Mutating a minibinder against a LytR/AlgR family response regulator

The target, from a Bacillales response regulator of the LytR/AlgR family, had the sequence MKIHLHIEHQLMEVEVHVHAPEYNEQVAQLMKKLNQSTTNDTIAGYSNGDIHLIKMQDVYSIYSEQGKVFIQTDEQELEVKQKLYELEERFSSQLLRVNKATLVHFEKIASIQSKVLGNPQLTLENGVTIPISRNYFKALKEAFGLGGNSK

The starting design, a 63-residue minibinder, had the sequence MTLEEEAEELFEEYQQKYSRNNVTEESYAEFQRIRRRYFKELREGDEDDLKELIEILKKKLAE

Structure prediction before any mutation:
Amino acid sequence: MKIHLHIEHQLMEVEVHVHAPEYNEQVAQLMKKLNQSTTNDTIAGYSNGDIHLIKMQDVYSIYSEQGKVFIQTDEQELEVKQKLYELEERFSSQLLRVNKATLVHFEKIASIQSKVLGNPQLTLENGVTIPISRNYFKALKEAFGLGGNSK
Amino acid sequence: MTLEEEAEELFEEYQQKYSRNNVTEESYAEFQRIRRRYFKELREGDEDDLKELIEILKKKLAE
């Protein structure tokens, strides 16, 4: 496989052009690797037979209910085909699990409410409040520097 | 105002009320079900579907 680098200052983003004599398994594997390295990740969401491409930057939360998984943006709620744990693994740099059934986009967290009595919760930038289970609260506090031993 | 506009105003009010209260697993699960129905009925609901959604939202706001 030959690799050539071309710098063109007028480009707005990196472009990858694949030249091959035929589409074969080697090309298919290369395209899979290139798609995995894109900075603008998308997920297919489904509604009434329609397919919507959802950018991870638009995601607020993802949750499971009765064996189905739903993704929530500011204006849409769509079913996705992936399992919750698959999305957690694939998008571990962007999504945090906050209870058994819910992932949130960490950049969309507006506040976290730690309570002496009762369960902790968080509020997303769209005003939605989500309960945090104790199993996940420690990791969430460490991610945002909320836990400390200074007393 | 249209039924869609009324549903949108009521849902926004319901979301604010839900979030201002102490959120439990039960109230969160209910909020998620109502939100899914809200988006469904806005997209594809007929007049009767939207009226039913509006009545559900009014009941939740009255509680």

The binder's first helix and following loop met the target's strand around G127 to P131, while its second helix crossed Y63 and the acidic E65, E75 and E77. All structures and changes in binding were computed, not measured.

With Q32->N + R35->M in place, the target was predicted to be engaged less well than by the starting design. In the second helix, N32 still touched the target's Y63 and M35 its Q72, but uncharged methionine could not keep arginine's salt bridge to E77. That may have contributed, as may a hydrogen bond lost between the binder's S19 and the T129 backbone.

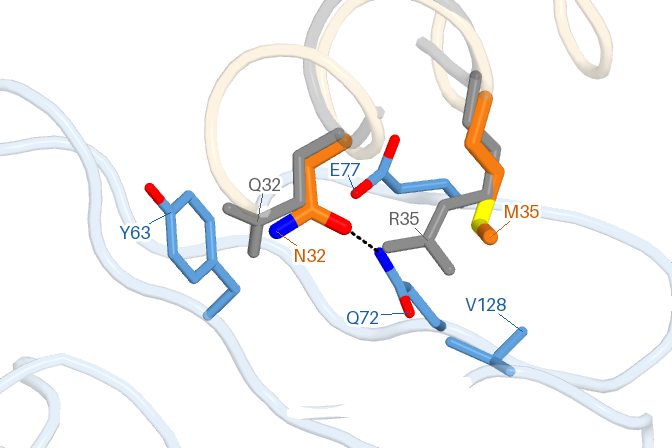
Q32->N + R35->M near Y63, Q72 and E77, with old side chains gray, new ones orange and target residues blue. The close-ups each come from a single predicted structure, whose polar contacts are dashed; the text counts only contacts that most of the models share.

The variant R36->E + F39->W was probably a far worse binder, and no reliable complex emerged. R36 had hydrogen-bonded to the target's Y63 and paired with E65, while F39 lay against E75 to E77. Glutamate would plausibly be repelled by this acidic surface.

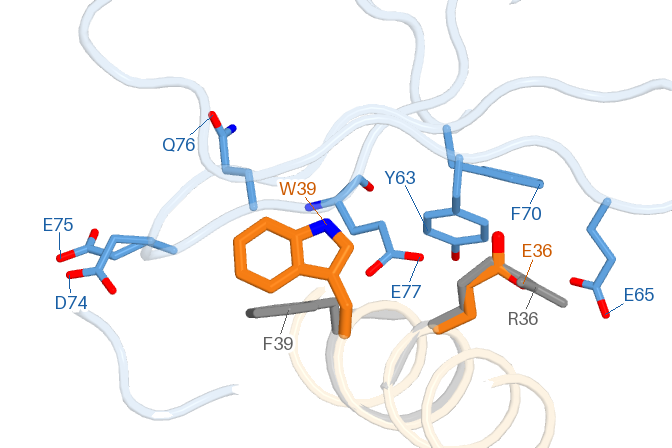
R36->E + F39->W, overlaid on the earlier pose, near E65, E75 and E77.

With Y28->I + R35->E introduced, predicted affinity fell steeply and the binder's placement became uncertain. Isoleucine removed a ring that had rested on the target's T102, I130 and P131, and glutamate put a like charge beside E77. Either could have been responsible.

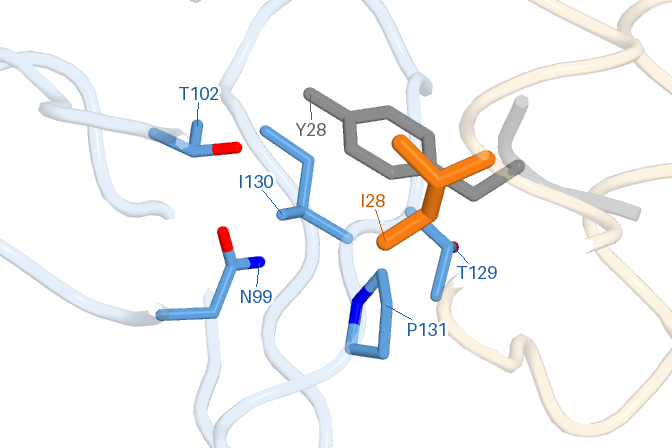
Y28->I, overlaid on the earlier pose, near T102, I130 and P131.

Under Y18->L + T24->Y + Q32->E, the modelled interaction was strongly disfavoured, with no dependable binding mode. Leucine could not supply the hydrogen bond from Y18 to the target's T129 backbone, and Q32 became acidic beside Y63. The loop residue T24 had only grazed P131.

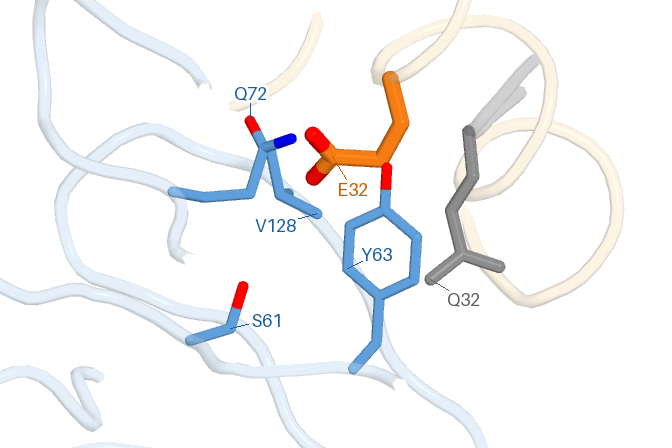
Q32->E near Y63 and Q72.

Carrying N22->Y + R35->Y + R36->L, the binder was predicted to engage the target far less well, and could not be placed convincingly. The mutations replaced the loop asparagine bonded to the target's K115 and both arginines facing E65 and E77, probably spoiling the charge match.

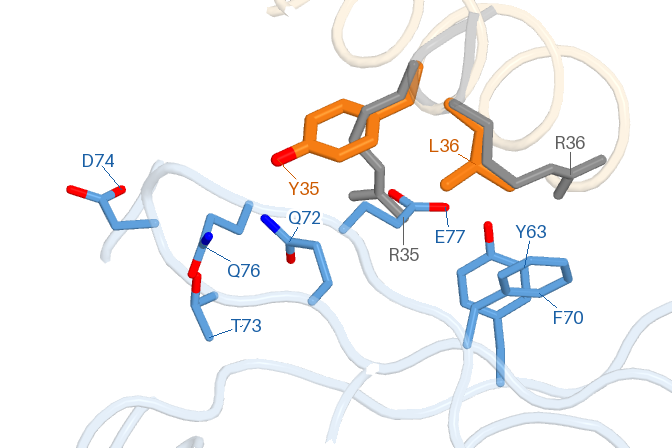
R35->Y + R36->L, overlaid on the earlier pose, near Y63, Q72 and E77.

D46->E + D48->E + I56->L was probably a neutral change and was not retained. These conservative mutations lay in the third helix and the loop before it, without lasting target contact. Elsewhere, the binder's E44 came to rest on the target's N48, to no evident benefit.

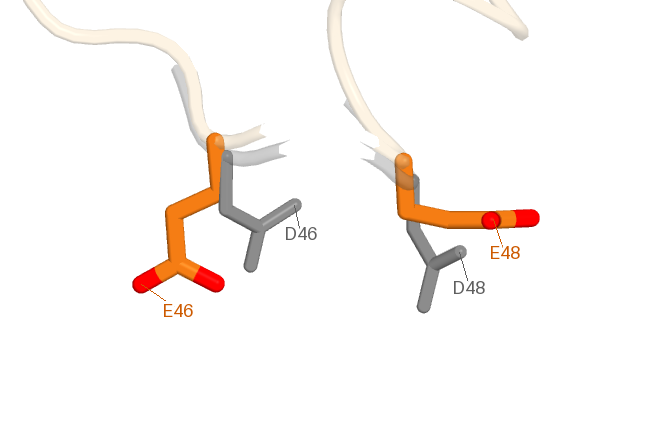
D46->E + D48->E, with no target residue near enough to draw.

After V23->L + R36->Q, computed affinity dropped sharply, leaving the complex ill defined. V23 had fitted against the target's T129 and P131, where leucine might be crowded. Glutamine at 36 could still form hydrogen bonds but had no charge to offer E65.

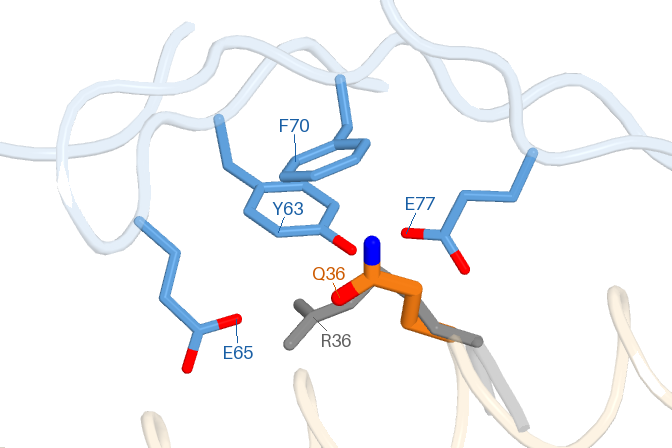
R36->Q near Y63, E65, F70 and E77.

V23->S + Q32->W + R43->T was expected to disfavour binding heavily, and gave no trustworthy arrangement. Serine removed nonpolar surface from the loop, tryptophan added considerable bulk beside the target's Y63, and threonine replaced an arginine bonded to S47. Their effects could not be separated.

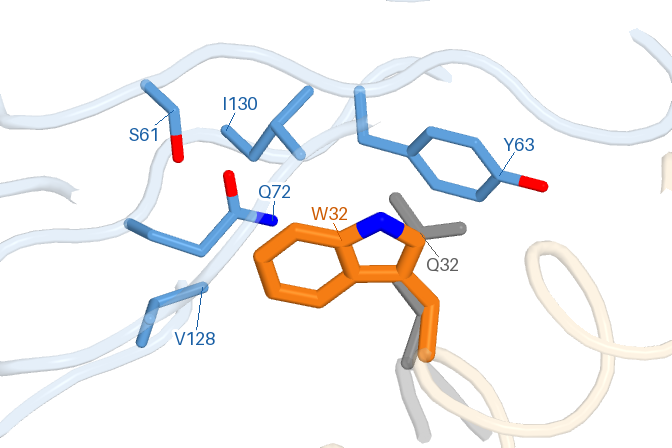
Q32->W near Y63, Q72 and V128.

With R36->K + F39->V + E44->D, modelled engagement was much poorer and the docking unreliable. Lysine kept the charge but lacked arginine's flat, hydrogen-bonding guanidinium group, and valine offered less surface to the target's E75 to E77. E44 had scarcely reached N48. Preserving charge was apparently insufficient in this combination.

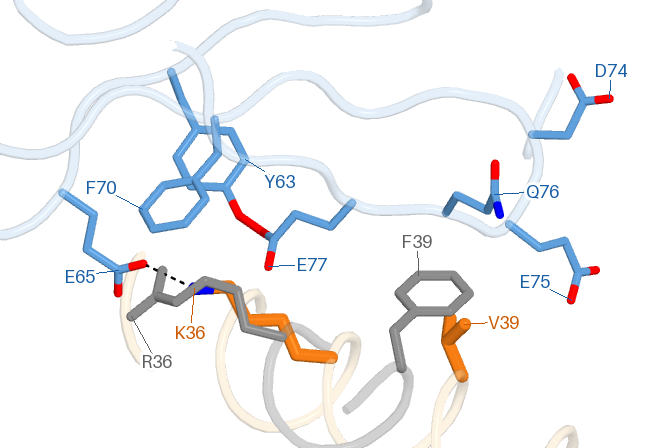
R36->K + F39->V near E65, E75 and E77.

Y28->Q + A29->R probably made a better binder, and became the best design so far. Where tyrosine had only packed, Q28 hydrogen-bonded to the target's N99 and T102 while still touching P131, suggesting that an amide suited this partly polar patch. Unlike alanine, R29 just reached the acidic E65, and may also have helped.

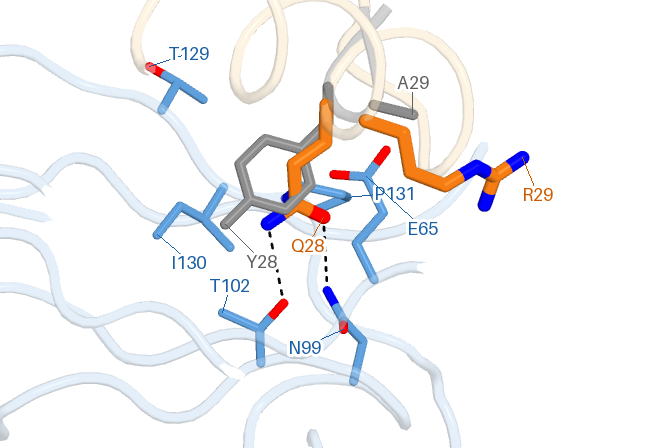
Y28->Q + A29->R near E65, N99, T102 and P131.

When F39->W + K51->R was added to this design, predicted affinity held steady, and the pair was set aside. F39 had touched the target's E75 and Q76, whereas W39 touched only E75, and the binder's R33 lost its salt bridge to E65. Position 51 stayed clear of the target. Tryptophan thus seemed tolerable, pointing to R36->E as the cause of the earlier loss with R36->E + F39->W.

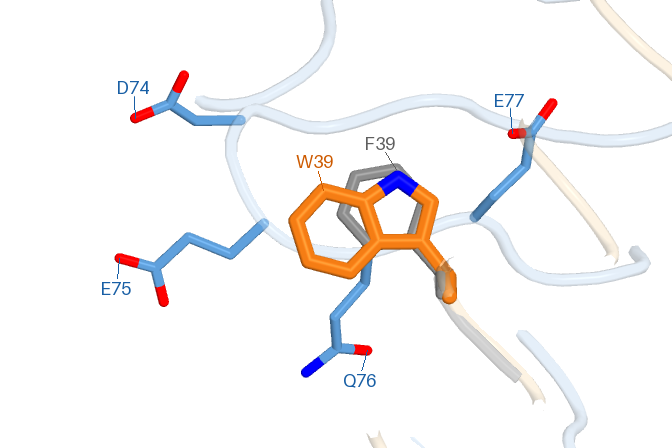
F39->W near E75, Q76 and E77.

Under S19->E + V23->A, the computed interaction was strongly disfavoured. The small S19, in the first helix, had hydrogen-bonded to the target's G127 and T129, whereas glutamate merely lay against them. A23 kept valine's packing partners and gained a backbone bond to Q121, so the loss of serine's bonds seemed the likelier cause, although the binder's Q15 also stopped packing on V128.

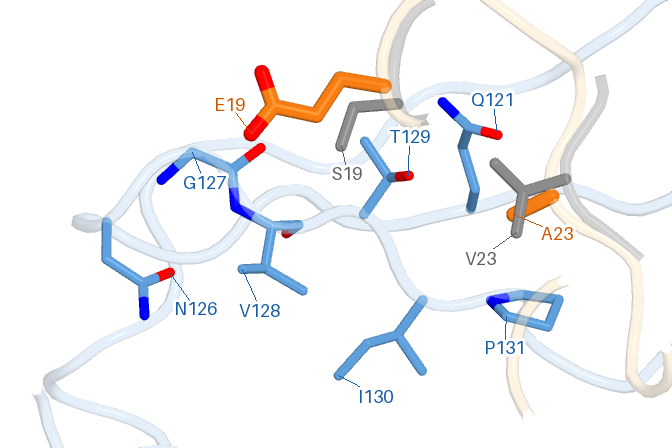
S19->E + V23->A near Q121, G127, T129 and P131.

With S19->M + N22->W + E25->F, the target was predicted to be engaged far worse than by the best design so far, and no clear binding mode remained. Methionine lacked the hydroxyl that S19 presented to the target strand. Large rings also replaced polar residues that had only brushed the target, N22 near K115 and E25 near K100.

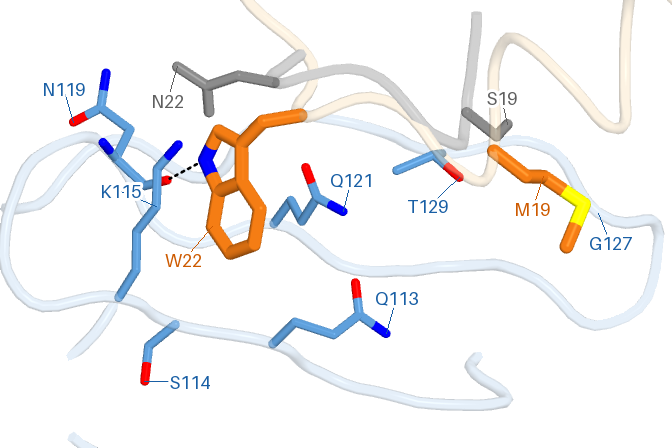
S19->M + N22->W near K115, G127 and T129.

R29->L + Q32->R was probably a much weaker binder. L29 lay against the target's E65 without complementing its charge, and R32 stayed on Y63. The binder's R36 gained a salt bridge to E77, but R33 lost its bridge to E65 and Q28 its bonds to N99 and T102. The damage may therefore have come through neighbouring residues.

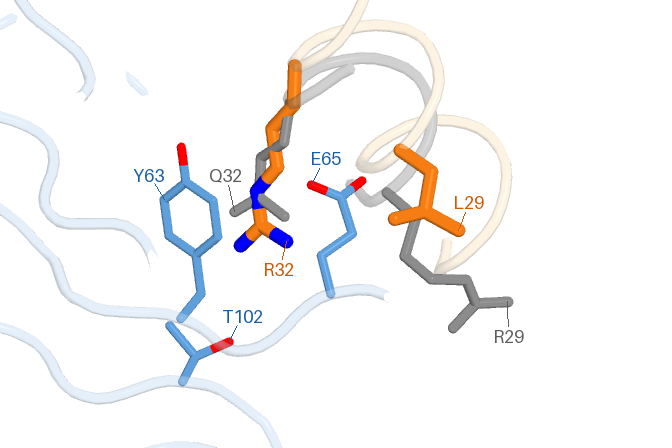
R29->L + Q32->R near Y63, E65 and T102.

With N21->S + Q32->F + F39->W introduced, predicted affinity rose greatly, giving a new best design so far. The backbone of S21, in the loop, bonded to the target's Q121, which N21 had hardly touched. F32 spanned Y63 and Q72, and W39 extended its packing to E77. The binder's R36 took over the E77 salt bridge from R35, and V23 and Q28 packed more widely, although Q15 lost its packing on V128 and R35 on Q72. A phenyl ring plausibly suited the aromatic Y63, but no mutation was tested alone.

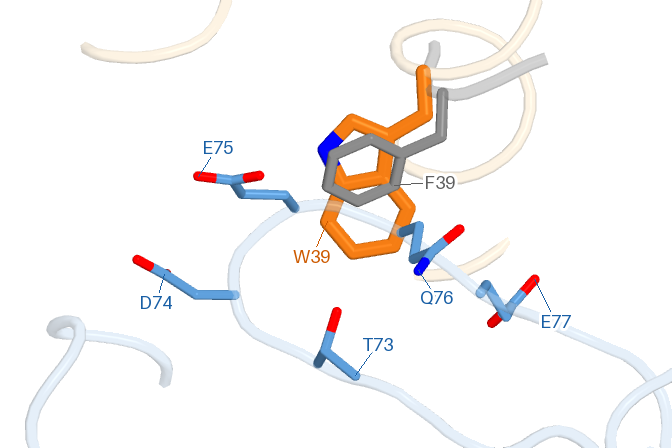
F39->W near D74, E75, Q76 and E77.

Under E4->A + E12->A + D49->N, modelled binding was essentially unaffected, and the variant was not kept. The acidic side chains removed from the first and third helices had no steady target partners, nor did their replacements. A new bond from W39 to the target's E75 backbone made no apparent difference.

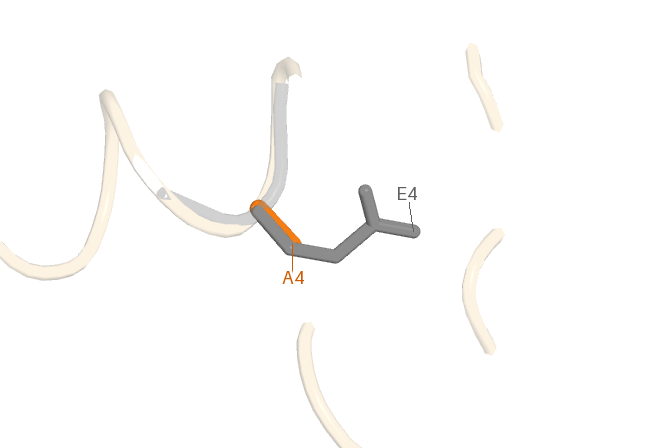
E4->A, with no target residue close enough to show.

With E13->Q + D49->N, the target was predicted to be engaged about as well as by the best design so far, which stayed unchanged. Both acid-to-amide mutations lay outside the interface, presumably explaining their lack of effect.

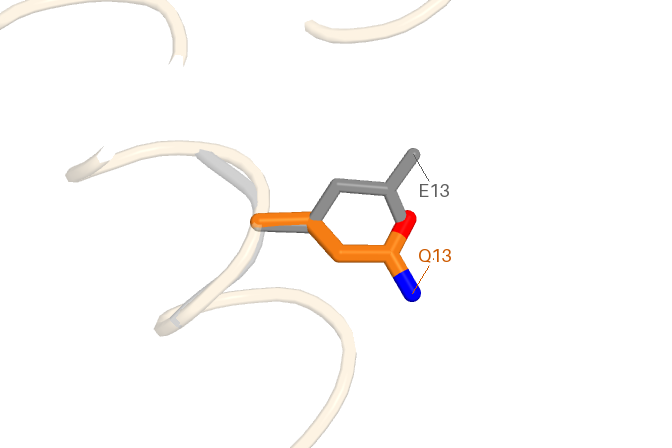
E13->Q, with no target residue within drawing range.

Q15->F + R35->Q + W39->N was probably a far poorer binder, and its position on the target was unresolved. Phenylalanine could not reproduce the bond from Q15 to the target's N126 backbone, and asparagine gave up the broad ring covering E75 to E77. R35 had been making only marginal contact, but its charge was lost too.

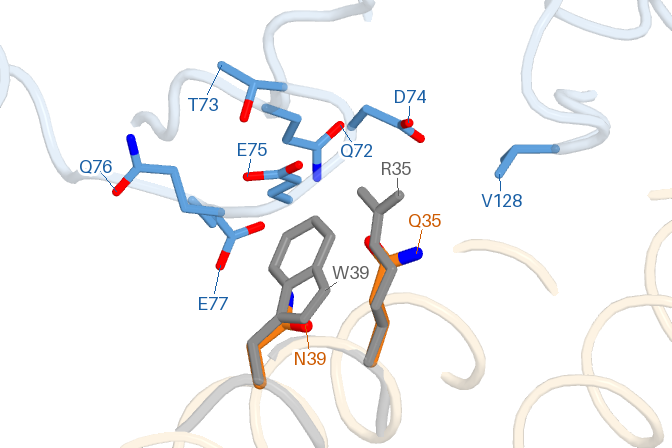
R35->Q + W39->N, overlaid on the earlier pose, near Q72, E75 and E77.

The best design overall combined N21->S + Y28->Q + A29->R + Q32->F + F39->W. It had a confidently modelled interface and was predicted to bind far better than the start.

Its sequence was MTLEEEAEELFEEYQQKYSRSNVTEESQREFFRIRRRYWKELREGDEDDLKELIEILKKKLAE

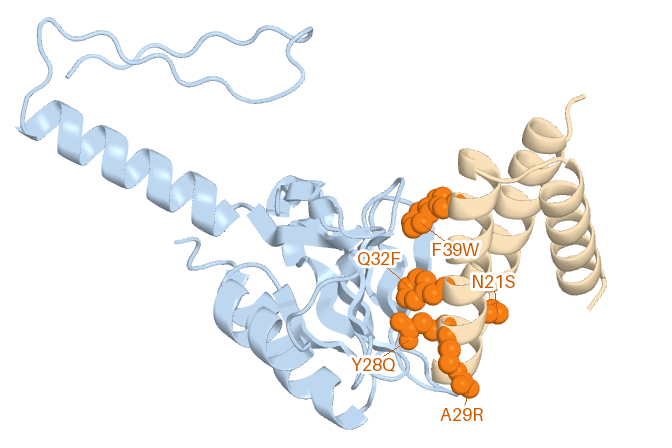
The final complex, with the target pale blue, the binder pale orange and the changed side chains as orange spheres.

Although mutations were only tested in groups, the predictions favoured a consistent chemistry. Along the target's N126 to P131, they favoured hydrogen bonds to the backbone from the binder's Q15, Y18 and small S19, with compact nonpolar packing from V23 and F31, and loop backbone bonds to Q121. In the second helix, they favoured glutamine at 28 for N99 and T102, phenylalanine at 32 against Y63 and Q72, and an aromatic ring at 39 over E75 to E77. The target's E65 and E77 were best met by arginines, with R33 and R36 forming salt bridges and R29 and R35 nearby. Variants that replaced these arginines, made the second helix's contact face more acidic, enlarged residue 19 or shrank residue 39 were all predicted to bind worse, while mutations away from the interface offered no predicted gain.